# Substitutions in a nanobody against dihydrofolate reductase

A methionine, with its flexible, sulfur-containing side chain, begins the sequence of dihydrofolate reductase from Thiomicrospira and marks the site this nanobody is modelled against. All structures and binding effects described here are computed, and none has been measured.

Target sequence: MKLEQAIVITGAGQRIGLALAQHLLAQGDYPLVFTYRTRKPGVEALLDAGAVGFQVDFNQADAVASLMSRLTEQVGSMRALIHNASLWWPDSEPNALQKQFDVHVRAPYELNQACLPLLQACDGPNKDIISISDARVVQGHPAKIAYMATKAALENMTLSFAQAFAPAVKVNAIAPALLTFHPQDSAEYRQARFDRLLLPMEPGAEVLCQAVDYLLDSPYTTGTIMSLDGGSRLVGQRLDSNK

Starting nanobody: QVQLVESGGGLVQAGGSLRLSCAASGRTDSLKGMGWFRQAPGKEREIVGAIRFKDDGTYYADSVRGRVTISRDYAQNTVYLQMNSLKPEDTAVYYCAAAEKYIDFLSSKGYSELYWGQGTQVTVSS

Here is the predicted structure of the unmutated complex.
């Protein structure tokens, strides 16, 4: 028997994607399928917990076709598709734009279309596509030009696919700010980040898990870009008003 | 301990309808879903469908989709299988099953983790 009502998460071998995958597995509601590029300890943890993993490099031209061949052998219907795979290259690197385009734009575009039949085959009223963007897209960033451009394209595609796949599939994005610090981040860096938040905290991956749970459960949410940024996009307005 | 008792099986004409019931008793607080399986003579036991207790979300096998409905009575710890437009190929022993994790209905890997009823015979004559 193929897996039924599977949740598929791209790029779930580490950090936020791993935390989300573990969260969904612990709920015990849906089979979990994930992709990873590099076989890190998080990949082994998910496999040991009963998830099905596929190694995929979305920079390869045939990556989606190859993934779909393997996926359709094991999955009969899909509850949700979560585009979490992400790549950051500095603008100084050769092919930075193309490499990030492949991961943030081409792969989600191709996967949405290729997975639509599996999403439609899932029982129940709610089927979901959820993309993980970045809260800074609305402001841009001078050191992340290609990255932000490709995330903006992903957000626009979210709006277009929400219209095209309605009412069968809800299509949304979550745009987080920094959710966790790296262990090597200095106290000064951490405080500077807190100063740029209306809600000064390190929220952890839990806030992403909560947002995903809401989108999966909501029958009335489609076509939204949900900010998880502690209000950071509004801090400038507040500082100006206090002058 | 979880005990599952099926009822409502019997003989029915092709094109007819039948409603099966499964009452759960014992330590039921940990259950996250219930479902139905069937086994025709000489065949493997196969899922018919399941209901998740969290939100009454359902799953149905392709062979019965559109002809069966699973529903739940919270007050009685009972799950029903309504079967319509019955065909001779629906003849089987029907088993109720219960799960502490709903995912155990969604792949054959999980079936060993289910609690099982004793089964009730359904015979569809032409």
């Amino acid at each position: 028997m193929k897996l039924e009502q599977a949740i598929v998460i791209t790029g779930a071998g580490q950090r936020i994607g791993l935390a989300l995958a573990q969260h969904l597995l612990a709920q015990g509601d849906y089979p979990l399928v994930f992709t990873y590029r590099t076989r890190k300890p998080g990949v082994e943890a998910l496999l040991d917990a009963g998830a099905v993993g596929f190694q995929v490099d979305f920079n390869q031209a045939d990556a989606v076709a190859s993934l779909m061949s393997r996926l359709t052998e094991q999955v009969g219907s899909m509850r949700a598709l979560i585009h979490n795979a992400s790549l950051w290259w500095p603008d100084s690197e050769p092919n930075a734009l193309q490499k990030q385009f492949d991961v943030h734009v081409r792969a989600p575009y191709e996967l949405n279309q290729a997975c639509l039949p599996l999403l439609q085959a899932c029982d129940g009223p709610n089927k979901d596509i959820i993309s993980i963007s970045d809260a800074r897209v609305v402001q841009g960033h001078p050191a992340k030009i290609a990255y932000m451009a490709t995330k903006a394209a992903l957000e626009n595609m979210t709006l277009s696919f929400a219209q095209a796949f309605a009412p069968a599939v809800k299509v949304n994005a979550i745009a987080p700010a920094l959710l966790t610090f790296h262990p090597q981040d200095s106290a000064e860096y951490r405080q500077a980040r807190f100063d740029r938040l209306l809600l000064p905290m390190e929220p952890g991956a839990e806030v992403l898990c909560q947002a995903v749970d809401y989108l999966l459960d909501s029958p009335y949410t489609t076509g939204t870009i949900m900010s998880l940024d502690g209000g950071s996009r509004l801090v400038g307005q507040r500082l100006d008003s206090n002058k | 301990q979880v005990q599952l008792v099926e009822s409502g099986g019997g003989l029915v004409q092709a094109g007819g309808s039948l409603r099966l019931s499964c009452a759960a008793s014992g330590r039921t607080d940990s259950l996250k879903g219930m479902g139905w399986f069937r086994q025709a003579p000489g065949k493997e036991r196969e899922i018919v469908g399941a209901i998740r207790f969290k939100d009454d979300g359902t799953y149905y096998a392709d062979s019965v989709r559109g002809r069966v409905t699973i529903s739940r009575d919270y007050a009685q710890n009972t799950v029903y299988l309504q079967m319509n437009s019955l065909k001779p190929e629906d003849t089987a022993v029907y088993y109720c099953a219960a799960a502490e994790k709903y995912i155990d209905f969604l792949s054959s890997k999980g079936y060993s983790e289910l609690y099982w009823g004793q089964g009730t015979q359904v015979t569809v004559s032409s």

Numbering runs sequentially along each chain, without an antibody scheme. The target's site consists mainly of loop residues: Met1 to Gln5, Gly28 to Pro31, and Asp123. The binder meets them with its CDR2 and CDR3 loops and part of its framework. Each variant is made from, and compared with, the working design, meaning the best design so far.

## K54Y

Does K54Y push the binder's predicted affinity up or down? Down, and by a long way.

In the starting design, Lys54 of the binder's CDR2 forms a salt bridge with target Asp29. Tyrosine is bulkier and has no positive charge to offer the carboxylate. The variant cannot be placed reliably on the target, so blaming the missing charge pair is an inference. Lys54 stays.

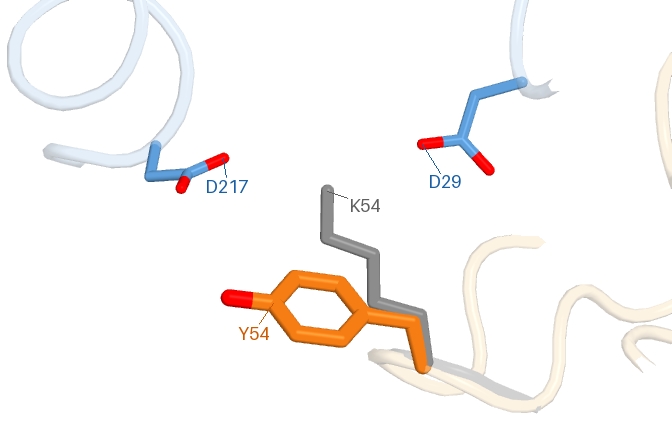
K54Y is shown near target Asp29 and Asp217, with the variant laid onto the earlier pose, the old side chain gray, the new one orange and target residues blue. Dashes in these pictures mark polar contacts in a single prediction; the text goes by what most predictions agree on, which may be fewer bonds.

## L106K

Is L106K a help, a hindrance or neither for binding the target? A major hindrance, the prediction says.

Leu106 in the binder's CDR3 makes a backbone-to-backbone hydrogen bond with target Glu4 and rests against Glu4, Gln5 and Pro31. Lysine might seem a good partner for the glutamate, yet no convincing complex emerges. The spot probably suits a compact nonpolar group better than a charge that must shed water. Leu106 is kept.

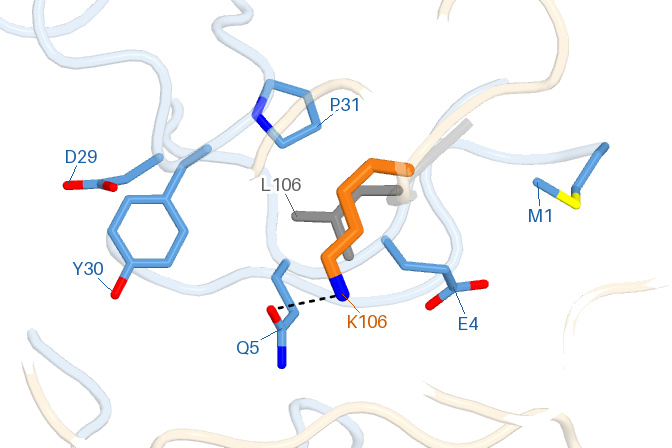
L106K is shown with target residues including Glu4, Gln5 and Pro31.

## K109V

Does K109V improve this binder's affinity for the target? No, predicted affinity drops sharply.

Lys109 in the binder's CDR3 only grazes target Gly50, but with valine there the binding arrangement becomes uncertain. So faint a contact does not explain so large a loss. A β-branched residue may change the loop's shape. The starting sequence remains the working design.

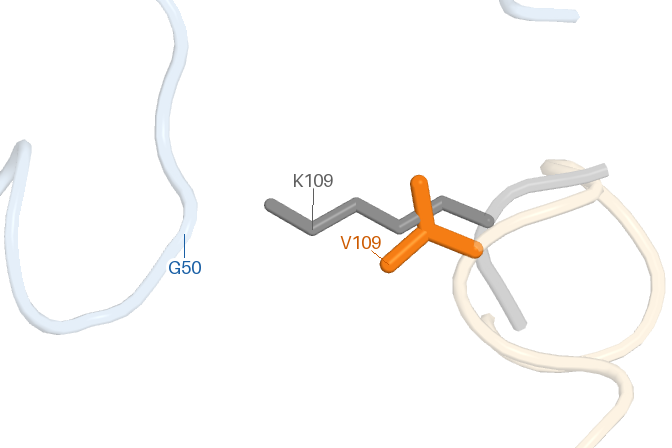
K109V is shown beside target Gly50.

## Y59E

Which way does Y59E move the modelled affinity? Down.

Tyr59 in the binder's CDR2 lies against target Met1 and Glu4. Glutamate still touches Glu4 and hydrogen bonds to its backbone, but leaves Met1, and the binder shifts. Binder Lys32 gains a salt bridge to target Asp29 and a hydrogen bond to the Gln27 backbone, while binder Arg52 gains one to target Gln5.

In exchange, binder Lys54 loses its salt bridge to Asp29, and the backbones of binder Thr58 and Tyr60 lose their hydrogen bonds to target Gln5 and Asp123, respectively. The new polar contacts apparently do not make up for the original fit, and Tyr59 is retained.

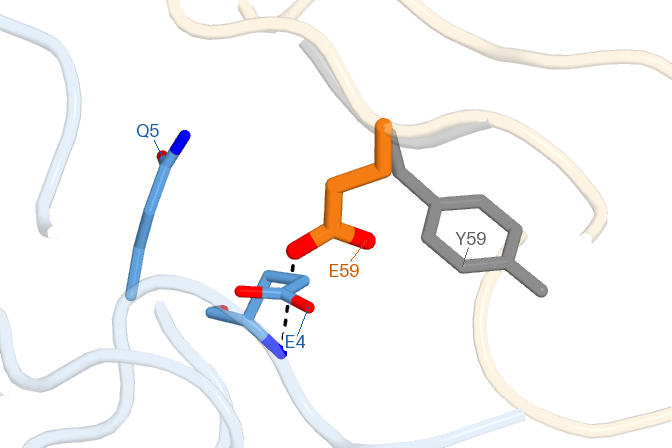
Y59E is shown with target Glu4 and Gln5, with the old binder laid onto the new pose.

## D104G

What is your verdict on D104G: a help, a hindrance or neither? A help to predicted binding.

Neither aspartate nor glycine at this CDR3 position keeps a lasting contact with the target, so the contacts leave the gain unexplained. Glycine may let the binder's loop bend more comfortably, or removing a negative charge may suit a site bearing acidic residues. D104G enters the working design.

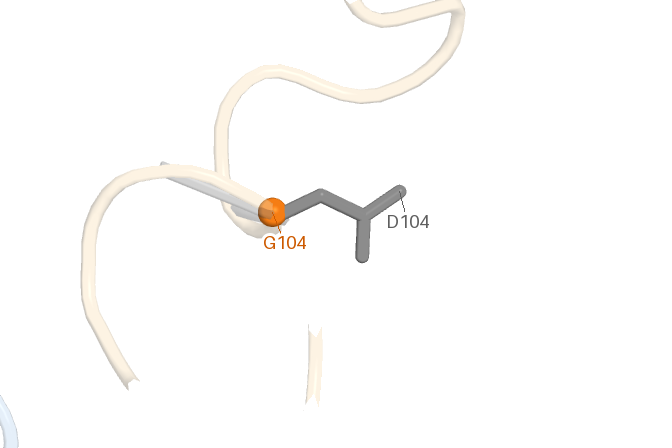
D104G is shown with no target residue close enough to be drawn.

## T58L+Y59R

Does T58L+Y59R raise the binder's affinity? No, computed affinity falls.

In the binder's CDR2, Leu58 keeps the hydrogen bond that Thr58 makes to target Gln5, which uses the binder's backbone. Arg59 still leans on target Glu4 but lacks tyrosine's contact with Met1. That loss is a plausible cause, although the effects of the two substitutions cannot be separated. Neither is carried forward.

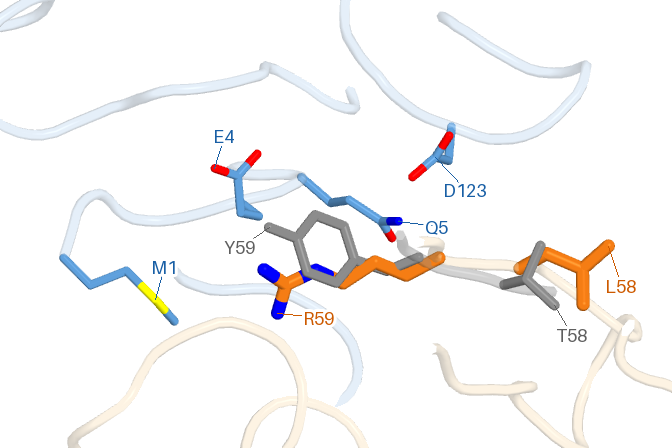
T58L+Y59R is shown with target Met1, Glu4, Gln5 and Asp123.

## R52Y

Does R52Y send affinity up or down? Far down, according to the prediction.

Arg52 in the binder's CDR2 lies along target Asp29 and Tyr30 and hydrogen bonds to Tyr30. With tyrosine, the model finds no dependable way to seat the binder. A rigid, neutral ring probably cannot reproduce arginine's reach and hydrogen bonding, or its positive charge near the aspartate. Arg52 stays.

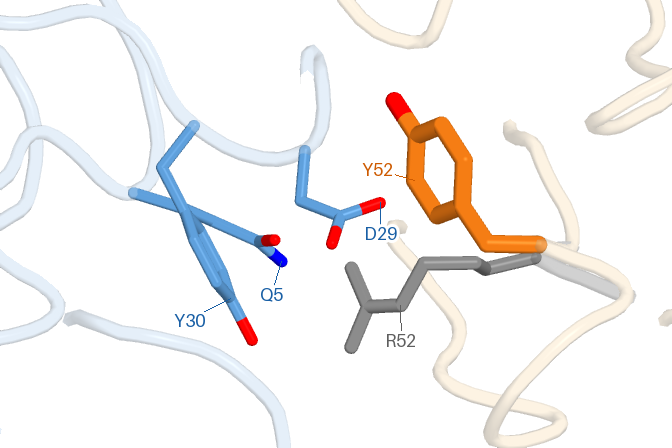
R52Y is shown with target Gln5, Asp29 and Tyr30, with the variant laid onto the earlier pose.

## I103K

Would you call I103K a help, a hindrance or neither? A help, as modelled.

Ile103 in the binder's CDR3 shares a backbone hydrogen bond with target Gly28 and sits against Gly28, Tyr30 and Pro31. Lysine preserves all of this except the Pro31 contact. Further along the loop, binder Ser108 gains a hydrogen bond to the backbone of target Met1.

Lysine's hydrocarbon stem may supply enough packing while its charged tip suits the acidic neighbourhood. I103K joins D104G in the working design.

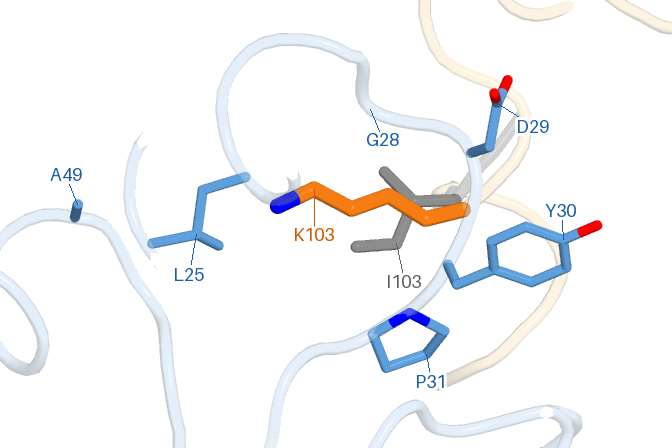
I103K is shown with target residues including Gly28, Asp29, Tyr30 and Pro31.

## Y111T

Does Y111T improve affinity for the target? No, predicted affinity is about steady.

Tyr111 in the binder's CDR3 touches target Met1, whereas the smaller threonine has no persistent target contact. Binder Ser107 also loses its contact with target Leu3. These interactions seem to contribute little, a reminder that a visible contact can be dispensable. With no clear gain, the working design keeps Tyr111.

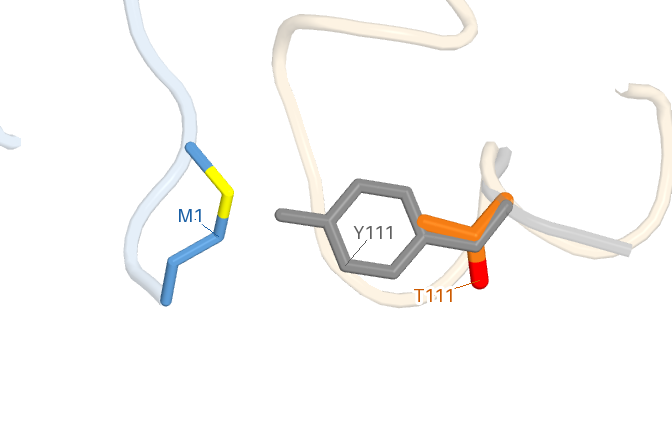
Y111T is shown beside target Met1.

## L106I+S108A

Does L106I+S108A help binding, hinder it or do neither? It is predicted to hinder binding severely.

Isoleucine moves the side-chain branch closer to the backbone, where binder Leu106 fits against target Glu4, Gln5 and Pro31. Alanine removes the hydroxyl through which binder Ser108 bonds to the target's Met1 backbone. The variant yields no trustworthy complex, and either CDR3 change, or both, could be responsible. Both are discarded.

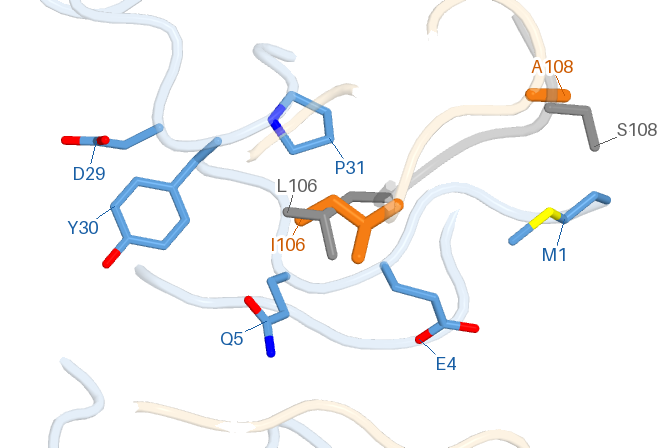
L106I+S108A is shown with target residues including Met1, Glu4, Gln5 and Pro31.

## Y59N+Y111V

Is affinity any better with Y59N+Y111V? No, modelled affinity drops.

Both binder tyrosines contact target Met1 in the working design. Asn59 only brushes target Glu4, Gln5 and Asp123, and Val111 makes no stable contact. Binder Arg52 gains a hydrogen bond to target Gln5, while binder Ser107 parts from target Leu3.

Since Y111T is tolerated, position 59 is the likelier source of the loss, though neither substitution is tested alone. The working design is unchanged.

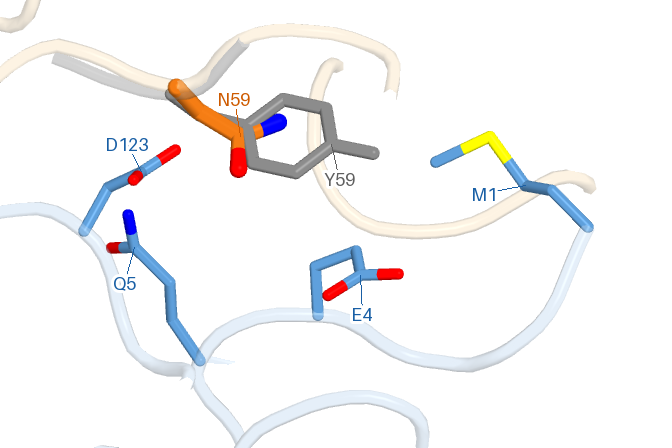
The Y59N substitution is shown with target Met1, Glu4, Gln5 and Asp123.

## R52A+S108G

Does R52A+S108G push predicted affinity up or down? Steeply down.

Alanine is too short to make binder Arg52's contacts with target Asp29 and Tyr30, and glycine lacks the hydroxyl that links binder Ser108 to target Met1. No reliable placement remains. The result agrees with R52Y in suggesting that the arginine matters, but a more flexible CDR3 could contribute too. Neither substitution is kept.

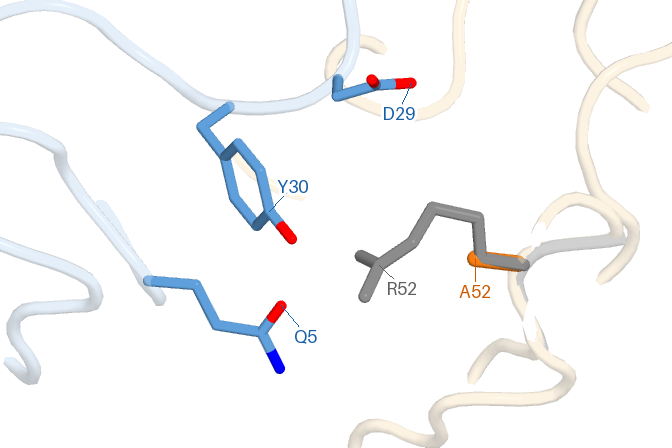
The R52A substitution is shown with target Gln5, Asp29 and Tyr30, with the variant laid onto the earlier pose.

## S108R

Is S108R a help, a hindrance or neither? Neither, really, in the prediction.

Binder Ser108 hydrogen bonds to the backbone of target Met1, while arginine just skims that residue. The bond therefore appears dispensable. This points toward L106I and R52A as the damaging members of the earlier pairs, although alanine and glycine at position 108 need not behave like arginine. Ser108 stays.

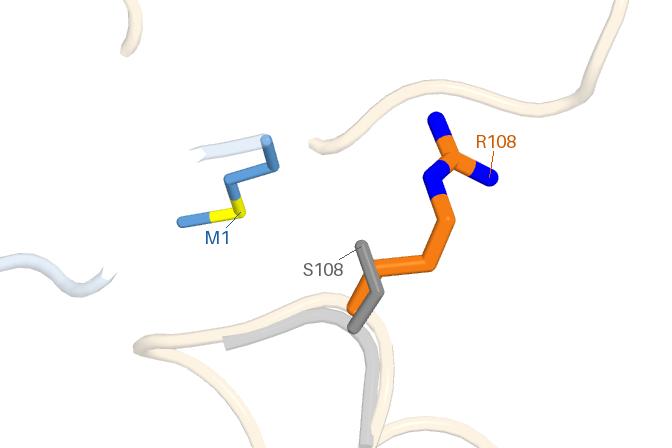
S108R is shown beside target Met1.

## Y59D

Does Y59D strengthen binding to the target? No, predicted affinity drops a great deal.

Aspartate replaces the binder ring that covers target Met1 and Glu4, and the bound arrangement can no longer be modelled with confidence. It probably sacrifices packing while placing a negative charge near Glu4. Its shorter reach may explain why the loss is larger than with glutamate, though the working design has changed since that comparison. Tyr59 remains.

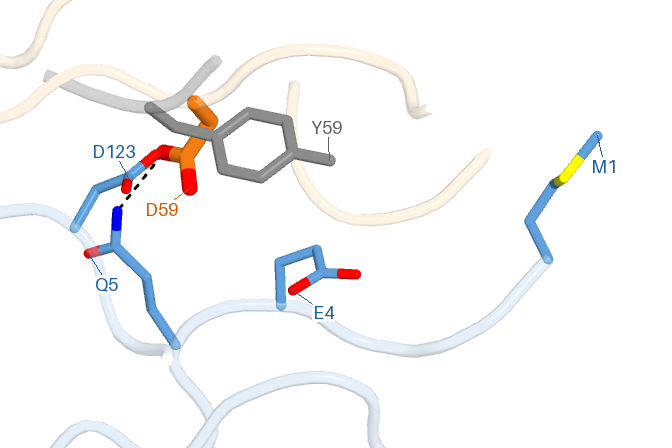
Y59D is shown with target Met1, Glu4, Gln5 and Asp123.

## Y59Q

In which direction does Y59Q take the computed affinity? Down.

Binder Gln59 trades tyrosine's contacts with target Met1 and Glu4 for a hydrogen bond to Gln5 and packing against Asp123. Binder Arg52 switches its hydrogen bond from target Tyr30 to Gln5. Binder Ile47 loses touch with target Met1, and binder Thr58 loses its backbone bond to target Gln5.

Glutamine is neutral, so charge alone cannot account for the losses at position 59. The missing aromatic surface is the likely common cause, and Tyr59 is kept.

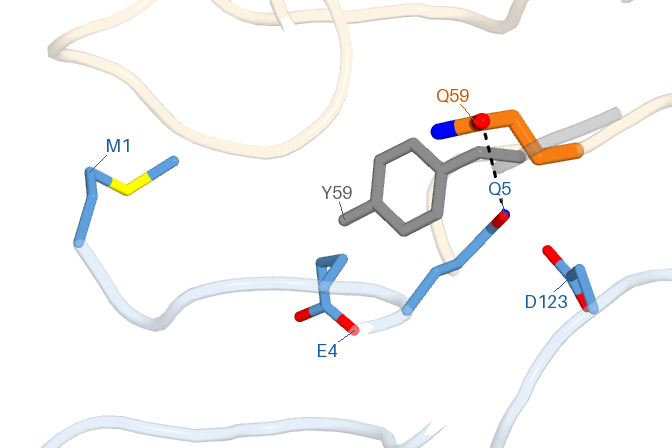
Y59Q is shown with target Met1, Glu4, Gln5 and Asp123.

## Y102P+K103R

What is your verdict on Y102P+K103R: a help, a hindrance or neither? A help to predicted binding.

In the binder's CDR3, Tyr102 has a backbone-to-backbone hydrogen bond with target Gly28. Proline loses it and only lightly meets Gly28 and Asp29. Binder Arg103 retains lysine's contacts with target Gly28 and Tyr30, restores packing against Pro31 and adds a hydrogen bond to the backbone of Leu25, in a target helix. Binder Arg52 also gains a hydrogen bond to target Gln5.

Arginine's guanidinium group suits backbone carbonyls, and proline may stiffen the loop, but neither substitution can be credited alone. Both are carried forward.

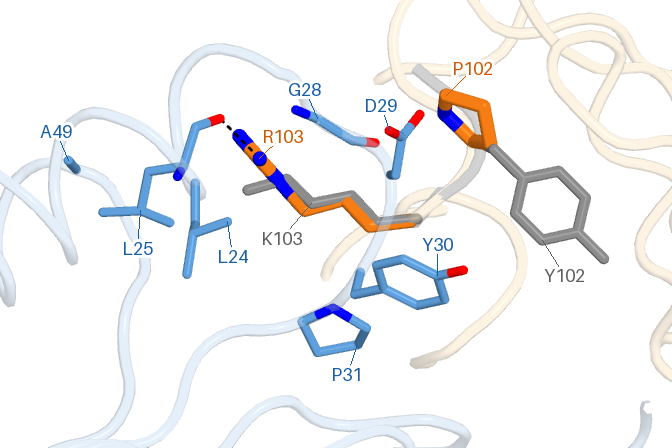
Y102P+K103R is shown with target residues including Leu25, Gly28, Asp29, Tyr30 and Pro31.

## Y102P+I103R+D104G

The best design overall differs from the start by Y102P+I103R+D104G, all in CDR3. It is predicted to bind far better than the starting nanobody, and its interface is modelled with confidence.

Final nanobody: QVQLVESGGGLVQAGGSLRLSCAASGRTDSLKGMGWFRQAPGKEREIVGAIRFKDDGTYYADSVRGRVTISRDYAQNTVYLQMNSLKPEDTAVYYCAAAEKPRGFLSSKGYSELYWGQGTQVTVSS

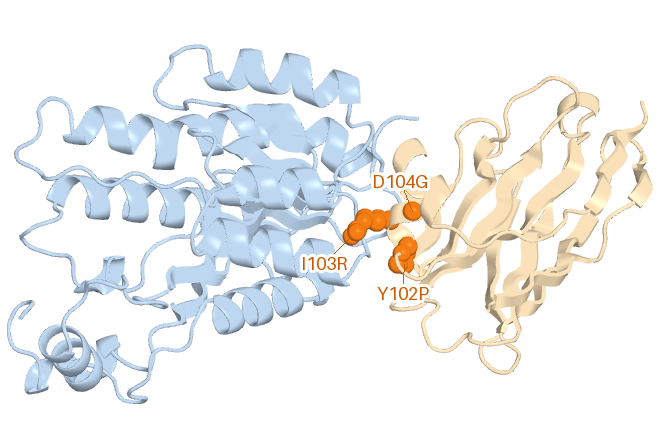
The whole final complex is shown with the target pale blue, the binder pale orange and the side chains that differ from the start as orange spheres.

## What this target wants from a binder

The predictions favor positive side chains around the target's Gly28 to Pro31 loop. Binder Arg52 lies against target Asp29 and Tyr30, and binder Lys54 pairs with Asp29. Binder position 103 suits a long, basic residue, with the best result coming from arginine flanked by Pro102 and Gly104.

Along the target's N-terminal stretch, they favor aromatic and nonpolar packing: binder Tyr59 against Met1 and Glu4, and binder Leu106 against Glu4, Gln5 and nearby Pro31. The binder's framework adds Ile47 at target Met1, and Tyr60 and Arg65 at target Asp123, though no variant substitutes these.

The predictions argue against replacing the binder's Arg52 or Lys54, exchanging Tyr59 for a charged or amide side chain, or putting lysine at 106 or valine at 109. Binder positions 108 and 111 appear more forgiving, each accepting a very different side chain with little change in predicted binding.